How do you grip a surface that is oily in one place and highly charged right next door? This site on NifU, a nitrogen fixation protein from an unclassified Spiroplasma, offered a helix bearing leucine, methionine and tyrosine, alongside cysteines, acids and exposed arginines. Covering such a mixture means shielding nonpolar atoms from water without stranding a charge.

The target sequence was: MTNREIMLKNYSEPEFKKELNGSNVVSEEYKSRSCNDDVVLFFNIDKTIIKEMTFMGEGCAVSTSNANLICKIFTNKNIQECKVIADEYLKMINNETFDRTIMGELLIFEDIRNQRSRKKCATLTMNTFINFITKFY

We started from this 83-residue minibinder: QRRRPTTPRGRELEREIEERARLRLAALLALYRLEEPVDRLIERSGSPDAERIDEAFHQAHKSAMRAILRLQEADERALEAAQ

The predicted pose of the binder on its target:
């Protein structure tokens, strides 16, 4: 499958687009002014492991597929490892030097950095994640 | 996973929806391929209206892709009802 086909599968079949419920679930919201998209991230964390990460919100194909893939990758992963991945991903989108070896499937978004107006949609979820981590960890 | 239909009418509907799913994917791909060239044209234009035009395109494009997903959802509901 091409990068576009992978992206569209994450957009049309967003397995991780759902609310999480439970006394230990926390959420973080961010709304982008530029693309009129929003995202709410939901986290079920046990110690330092994200047991499950999901999202809700109104988004375009780029922002929705990005959120779905990030939730998939970060579920069952250590928070500090996710933070390293998030920081490197934002470098990639912002045309800075980054570690390709830890991007995995996130590399499908690399070419979005060449589309000025779509970069904000491609950074919405990771900015929300970093905001969450900064507050609580 | 969704249960497959067991009736002759349900199986016929499943085949029709599979063909429509291929057409929907082709439409989503065509719409998605428009993003980069339109972004490039707006950027190169130097127009004082560039941001307004980009937002209008983004909203229309987003709406068109959502309409295709609504058709997908309707087909999925129709298959469930044919069980």

Two of its helices faced the site. A script chose the edits, always to the binder and always on the current lead. Everything I say about binding comes from computed structures, and none of it was measured at the bench.

The first design combined E55->Q, H58->F and K62->N. E55 had grazed the target around C35, H58 had rested against target C35, C60 and R118, and K62 had paired with target D37 while lying over G59 and C60. This was a poorer predicted binder, with no reliable placement. Losing a salt bridge and a polar ring together may have been responsible.

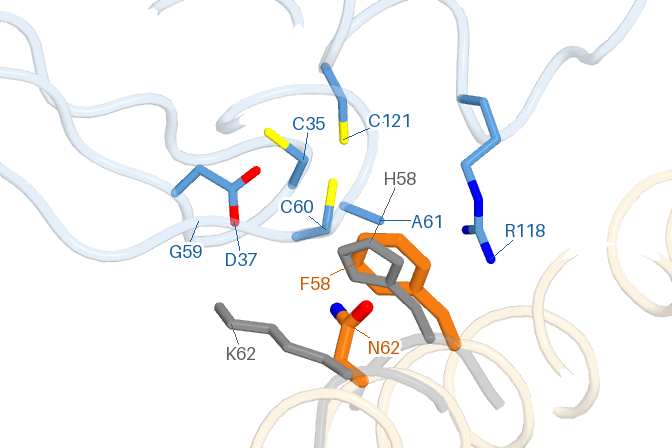
H58->F and K62->N near target C35, D37, C60 and R118, with old side chains gray, new ones orange and target residues blue. Each close-up shows one of several predicted models, with close polar atoms joined by dashes; only those that persist from model to model count as bonds in the text.

Next came R33->A, F57->P and K62->R. R33 had sat near the like charge of target R4, F57 had no steady contact, and K62 held target D37. The result was a poorer predicted binder. Arginine kept the salt bridge and hydrogen-bonded to the backbone of target C35, but left G59 and C60. Proline may also have strained the second helix, outweighing any relief from repulsion.

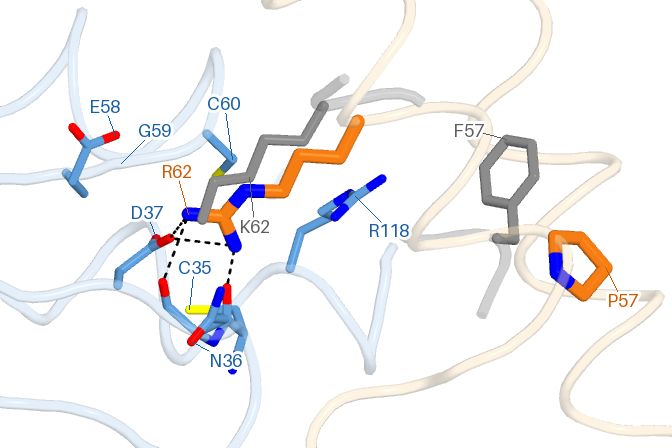
K62->R and F57->P, with target C35, D37, G59 and C60.

E51->L and F57->H changed residues with no lasting hold on the target. That design was a poorer predicted binder too. Neither replacement found a partner, so the contacts leave this unexplained.

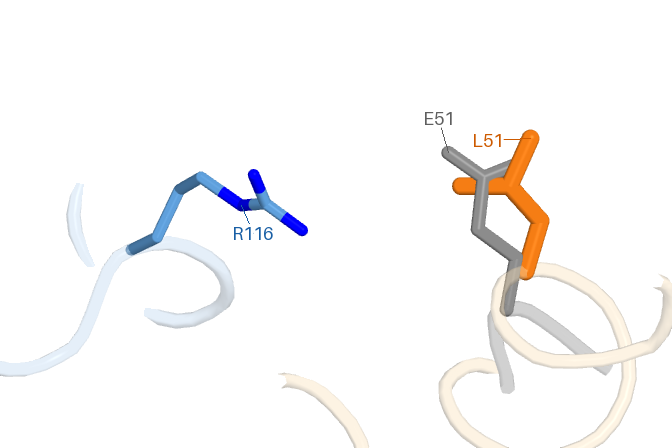
E51->L beside target R116.

L25->F replaced a first-helix leucine that also lacked steady contact. It gave a better predicted binder and became the current lead. The ring lay against target E5, L8 and K9, probably reaching nonpolar surface that leucine could not. Remember that even glutamate and lysine have hydrocarbon stems to pack against.

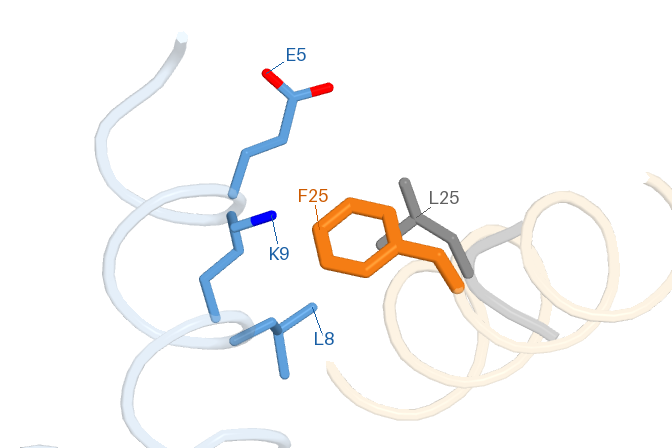
L25->F with target E5, L8 and K9.

Then came K62->N and Q72->M, at the lysine paired with target D37 and a glutamine hydrogen-bonded to the backbone of target S12. This was a far poorer predicted binder. Asparagine only brushed target C60 and R118, while methionine touched S12 without the hydrogen bond. Either lost polar link could have mattered.

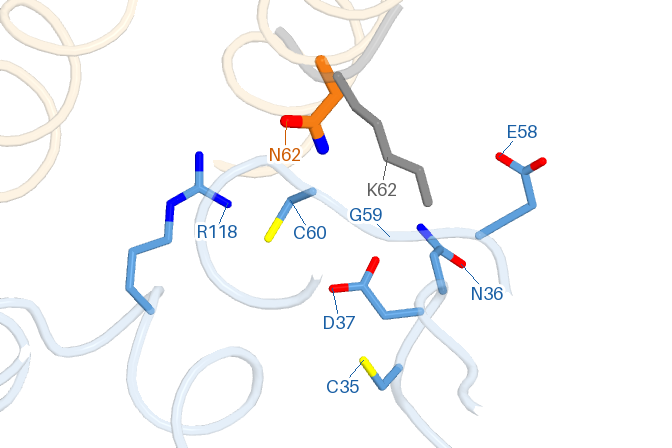
K62->N near target D37, G59, C60 and R118.

What about K62->R alone, at that same salt bridge? It made a poorer predicted binder. This time arginine touched target C60 but missed D37. Positive charge was evidently not enough, and lysine's slimmer tip may have fitted this loop better.

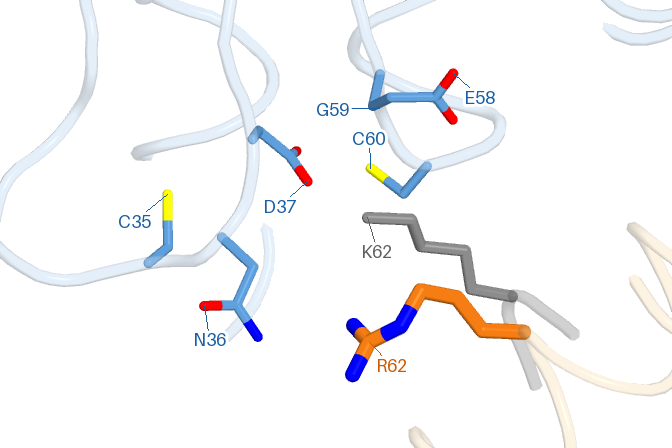
K62->R with target D37, G59 and C60.

F25->R and E55->V changed the ring lying on target E5, L8 and K9, and an acid skimming target S34 and N36. The pair produced a poorer predicted binder. Valine still grazed S34, but arginine made no steady contact, which pointed to the lost ring packing as a likely cost.

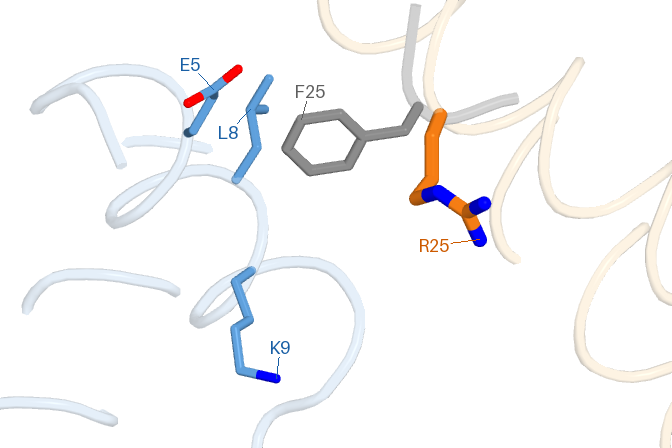
F25->R with target E5, L8 and K9.

F25->I exchanged that same ring for a branched hydrocarbon. Here was another poorer predicted binder. Like the original leucine, isoleucine never settled on the target, suggesting that the position needed reach and a flat face as well as hydrophobicity.

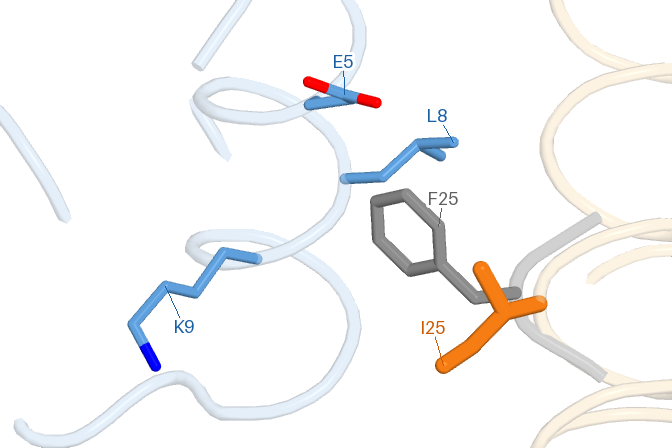
F25->I beside target E5, L8 and K9.

L28->W and Q59->H altered a leucine resting on target L8 and a glutamine at the fringe of target C35 and N36. The design was a far poorer predicted binder and had no trustworthy pose. Tryptophan may have crowded the target helix, though histidine's part could not be separated.

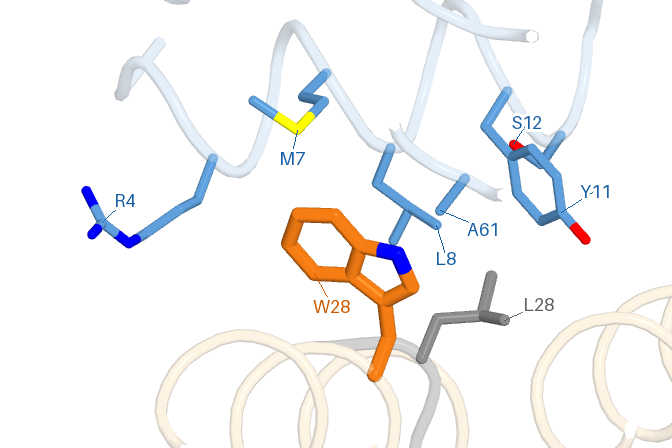
L28->W among target M7, L8, Y11 and S12.

Now take D39->L, M65->Q and R66->Q. D39 had hydrogen-bonded to target S117 and the backbone of R116 and S117, M65 had leaned on target Y11, and R66 had paired with target E58. A far poorer predicted binder resulted, again without a dependable pose. Leucine cannot accept hydrogen bonds, but nonpolar packing and a charge pair were disturbed as well.

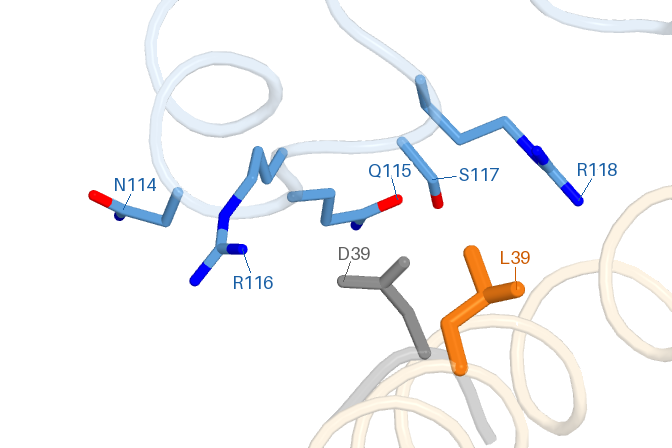
D39->L with target Q115, R116 and S117.

L29->V and Q59->K changed another leucine on target L8 and the glutamine skimming target C35 and N36. This was a better predicted binder, and both edits entered the current lead. Valine stayed on L8, lysine found no steady partner, and binder L28 lost its packing on L8. Those contacts offered no explanation for the gain.

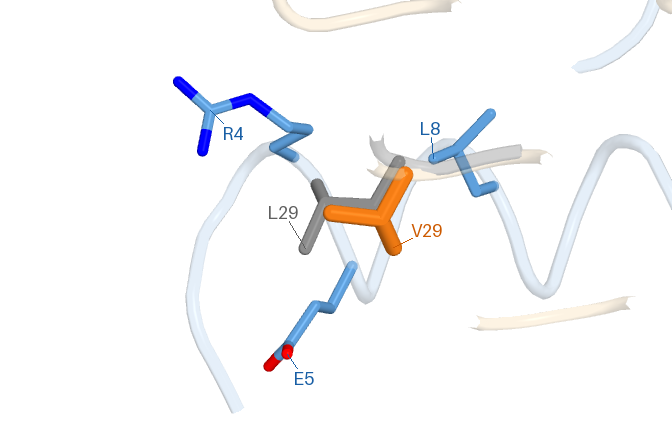
L29->V with target R4, E5 and L8.

The following design carried D39->G, E43->Q and L69->F. D39 had bonded to target S117, E43 had paired with target R116, and L69 had covered target Y11 and S12. It was a far poorer predicted binder, and its pose shifted. Glycine made only glancing contact, glutamine traded the salt bridge for a backbone hydrogen bond, and F69 met target P14. Binder F25 slid from its patch to target S12. Weaker anchoring and extra bulk may together have moved the binder.

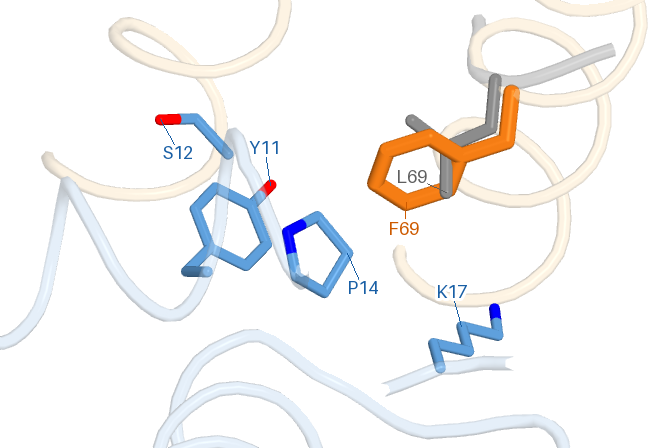
L69->F with target Y11, S12 and P14, the two binders superimposed.

F25->Y, R33->S and E36->F changed the ring on target E5, L8 and K9, the arginine against target R4, and an acid grazing target Q115. They yielded a poorer predicted binder. Tyrosine kept only L8, serine scarcely reached R4, and F36 lay on N114 and Q115, while binder E35 lost its salt bridge to target R118. The new packing apparently did not repay those losses.

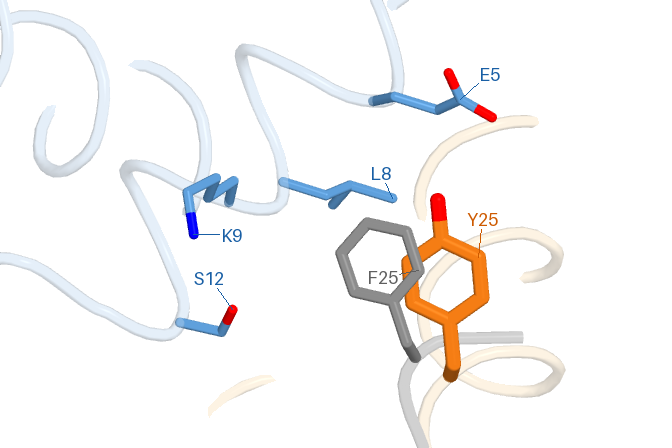
F25->Y with target E5, L8, K9 and S12.

Consider L28->E, L69->K and Q72->H. L28 had lightly touched target L8, Y11 and S12, L69 had covered Y11 and S12, and Q72 had bonded to the S12 backbone. This design was a far poorer predicted binder that could not be placed reliably. Pressing charges against a largely nonpolar helix face probably cost too much in lost hydration.

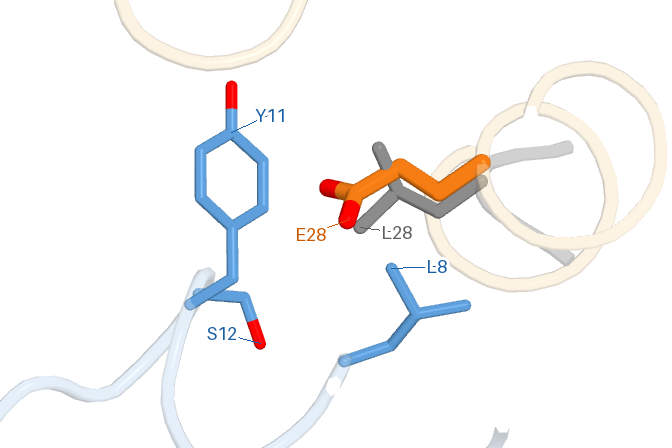
L28->E superimposed on the current lead's pose, with target L8, Y11 and S12.

V29->L, P37->E and E51->D changed the valine on target L8 and two residues without steady contacts. The combination was a better predicted binder and became the current lead. L29 reached target R4 as well as L8, and D51 formed a salt bridge with target R116. E37 found no partner, but binder L28 regained L8 and neighboring E36 paired with target R4. Removing proline may have steadied the first helix, although no edit was tested alone.

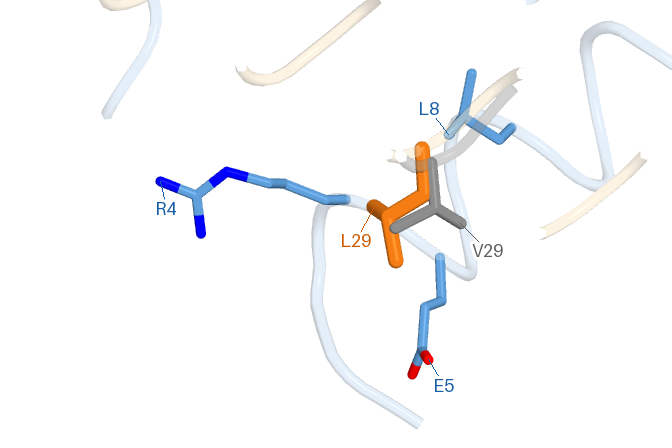
V29->L with target R4, E5 and L8.

D39->S changed only the aspartate that lay against target Q115 and R116 and hydrogen-bonded to the R116 and S117 backbone and to S117 itself. It gave a poorer predicted binder. Serine merely brushed the region, presumably because a short, neutral hydroxyl could not replace a carboxylate accepting several hydrogen bonds.

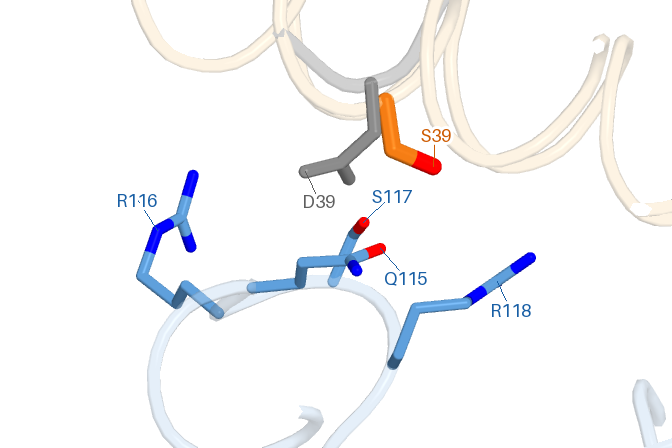
D39->S with target Q115, R116, S117 and R118.

D39->S was also tried with E43->R and M65->S, altering that network, the salt bridge to target R116 and the packing on target Y11. This was likewise a poorer predicted binder. S39 had no steady contact, R43 bonded to the backbone of target N114, and S65 still touched Y11. Binder H58 lost its hydrogen bond to target R118. Making the binder more positive beside these arginines probably hurt.

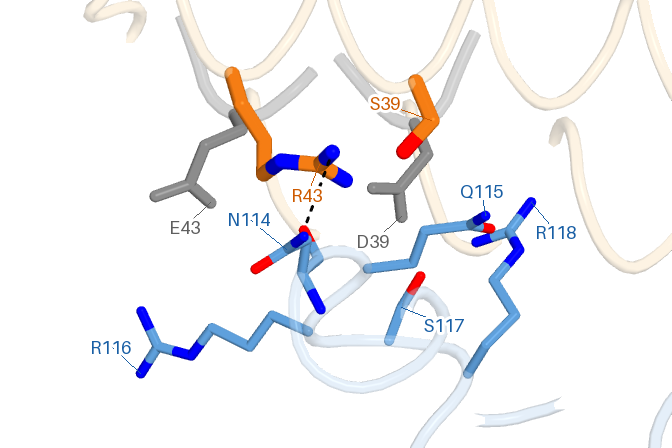
D39->S and E43->R with target N114, R116, S117 and R118.

The best design overall was therefore the one made by V29->L, P37->E and E51->D. It differed from the start by L25->F, P37->E, E51->D and Q59->K, and was a far better predicted binder, with a confidently modelled interface.

Its sequence was: QRRRPTTPRGRELEREIEERARLRFAALLALYRLEEEVDRLIERSGSPDADRIDEAFHKAHKSAMRAILRLQEADERALEAAQ

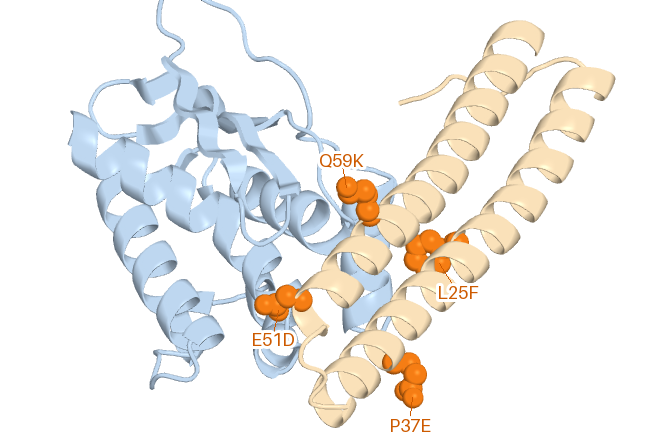
The final complex, with the target pale blue, the binder pale orange and side chains that differ from the start as orange spheres.

So what did this target want? Along its helix from R4 to S12, the predictions favored nonpolar cover from binder F25, L28, L29, Y32, M65 and L69, with Q72 bonding to the backbone at the edge. Around target R116, S117 and R118, they favored acids, with binder D39 supported by E35, E43, D51 and D54, and H58 lying against R118. Binder E36 answered target R4, and K62 answered target D37.

Single edits gave the firmest evidence, favoring phenylalanine at binder position 25, aspartate at 39 and lysine at 62. The warnings from combined edits were less certain, but the predictions went against large rings or charges at 28 and 69, proline at 57, and stripping away the acids that faced the target's arginines.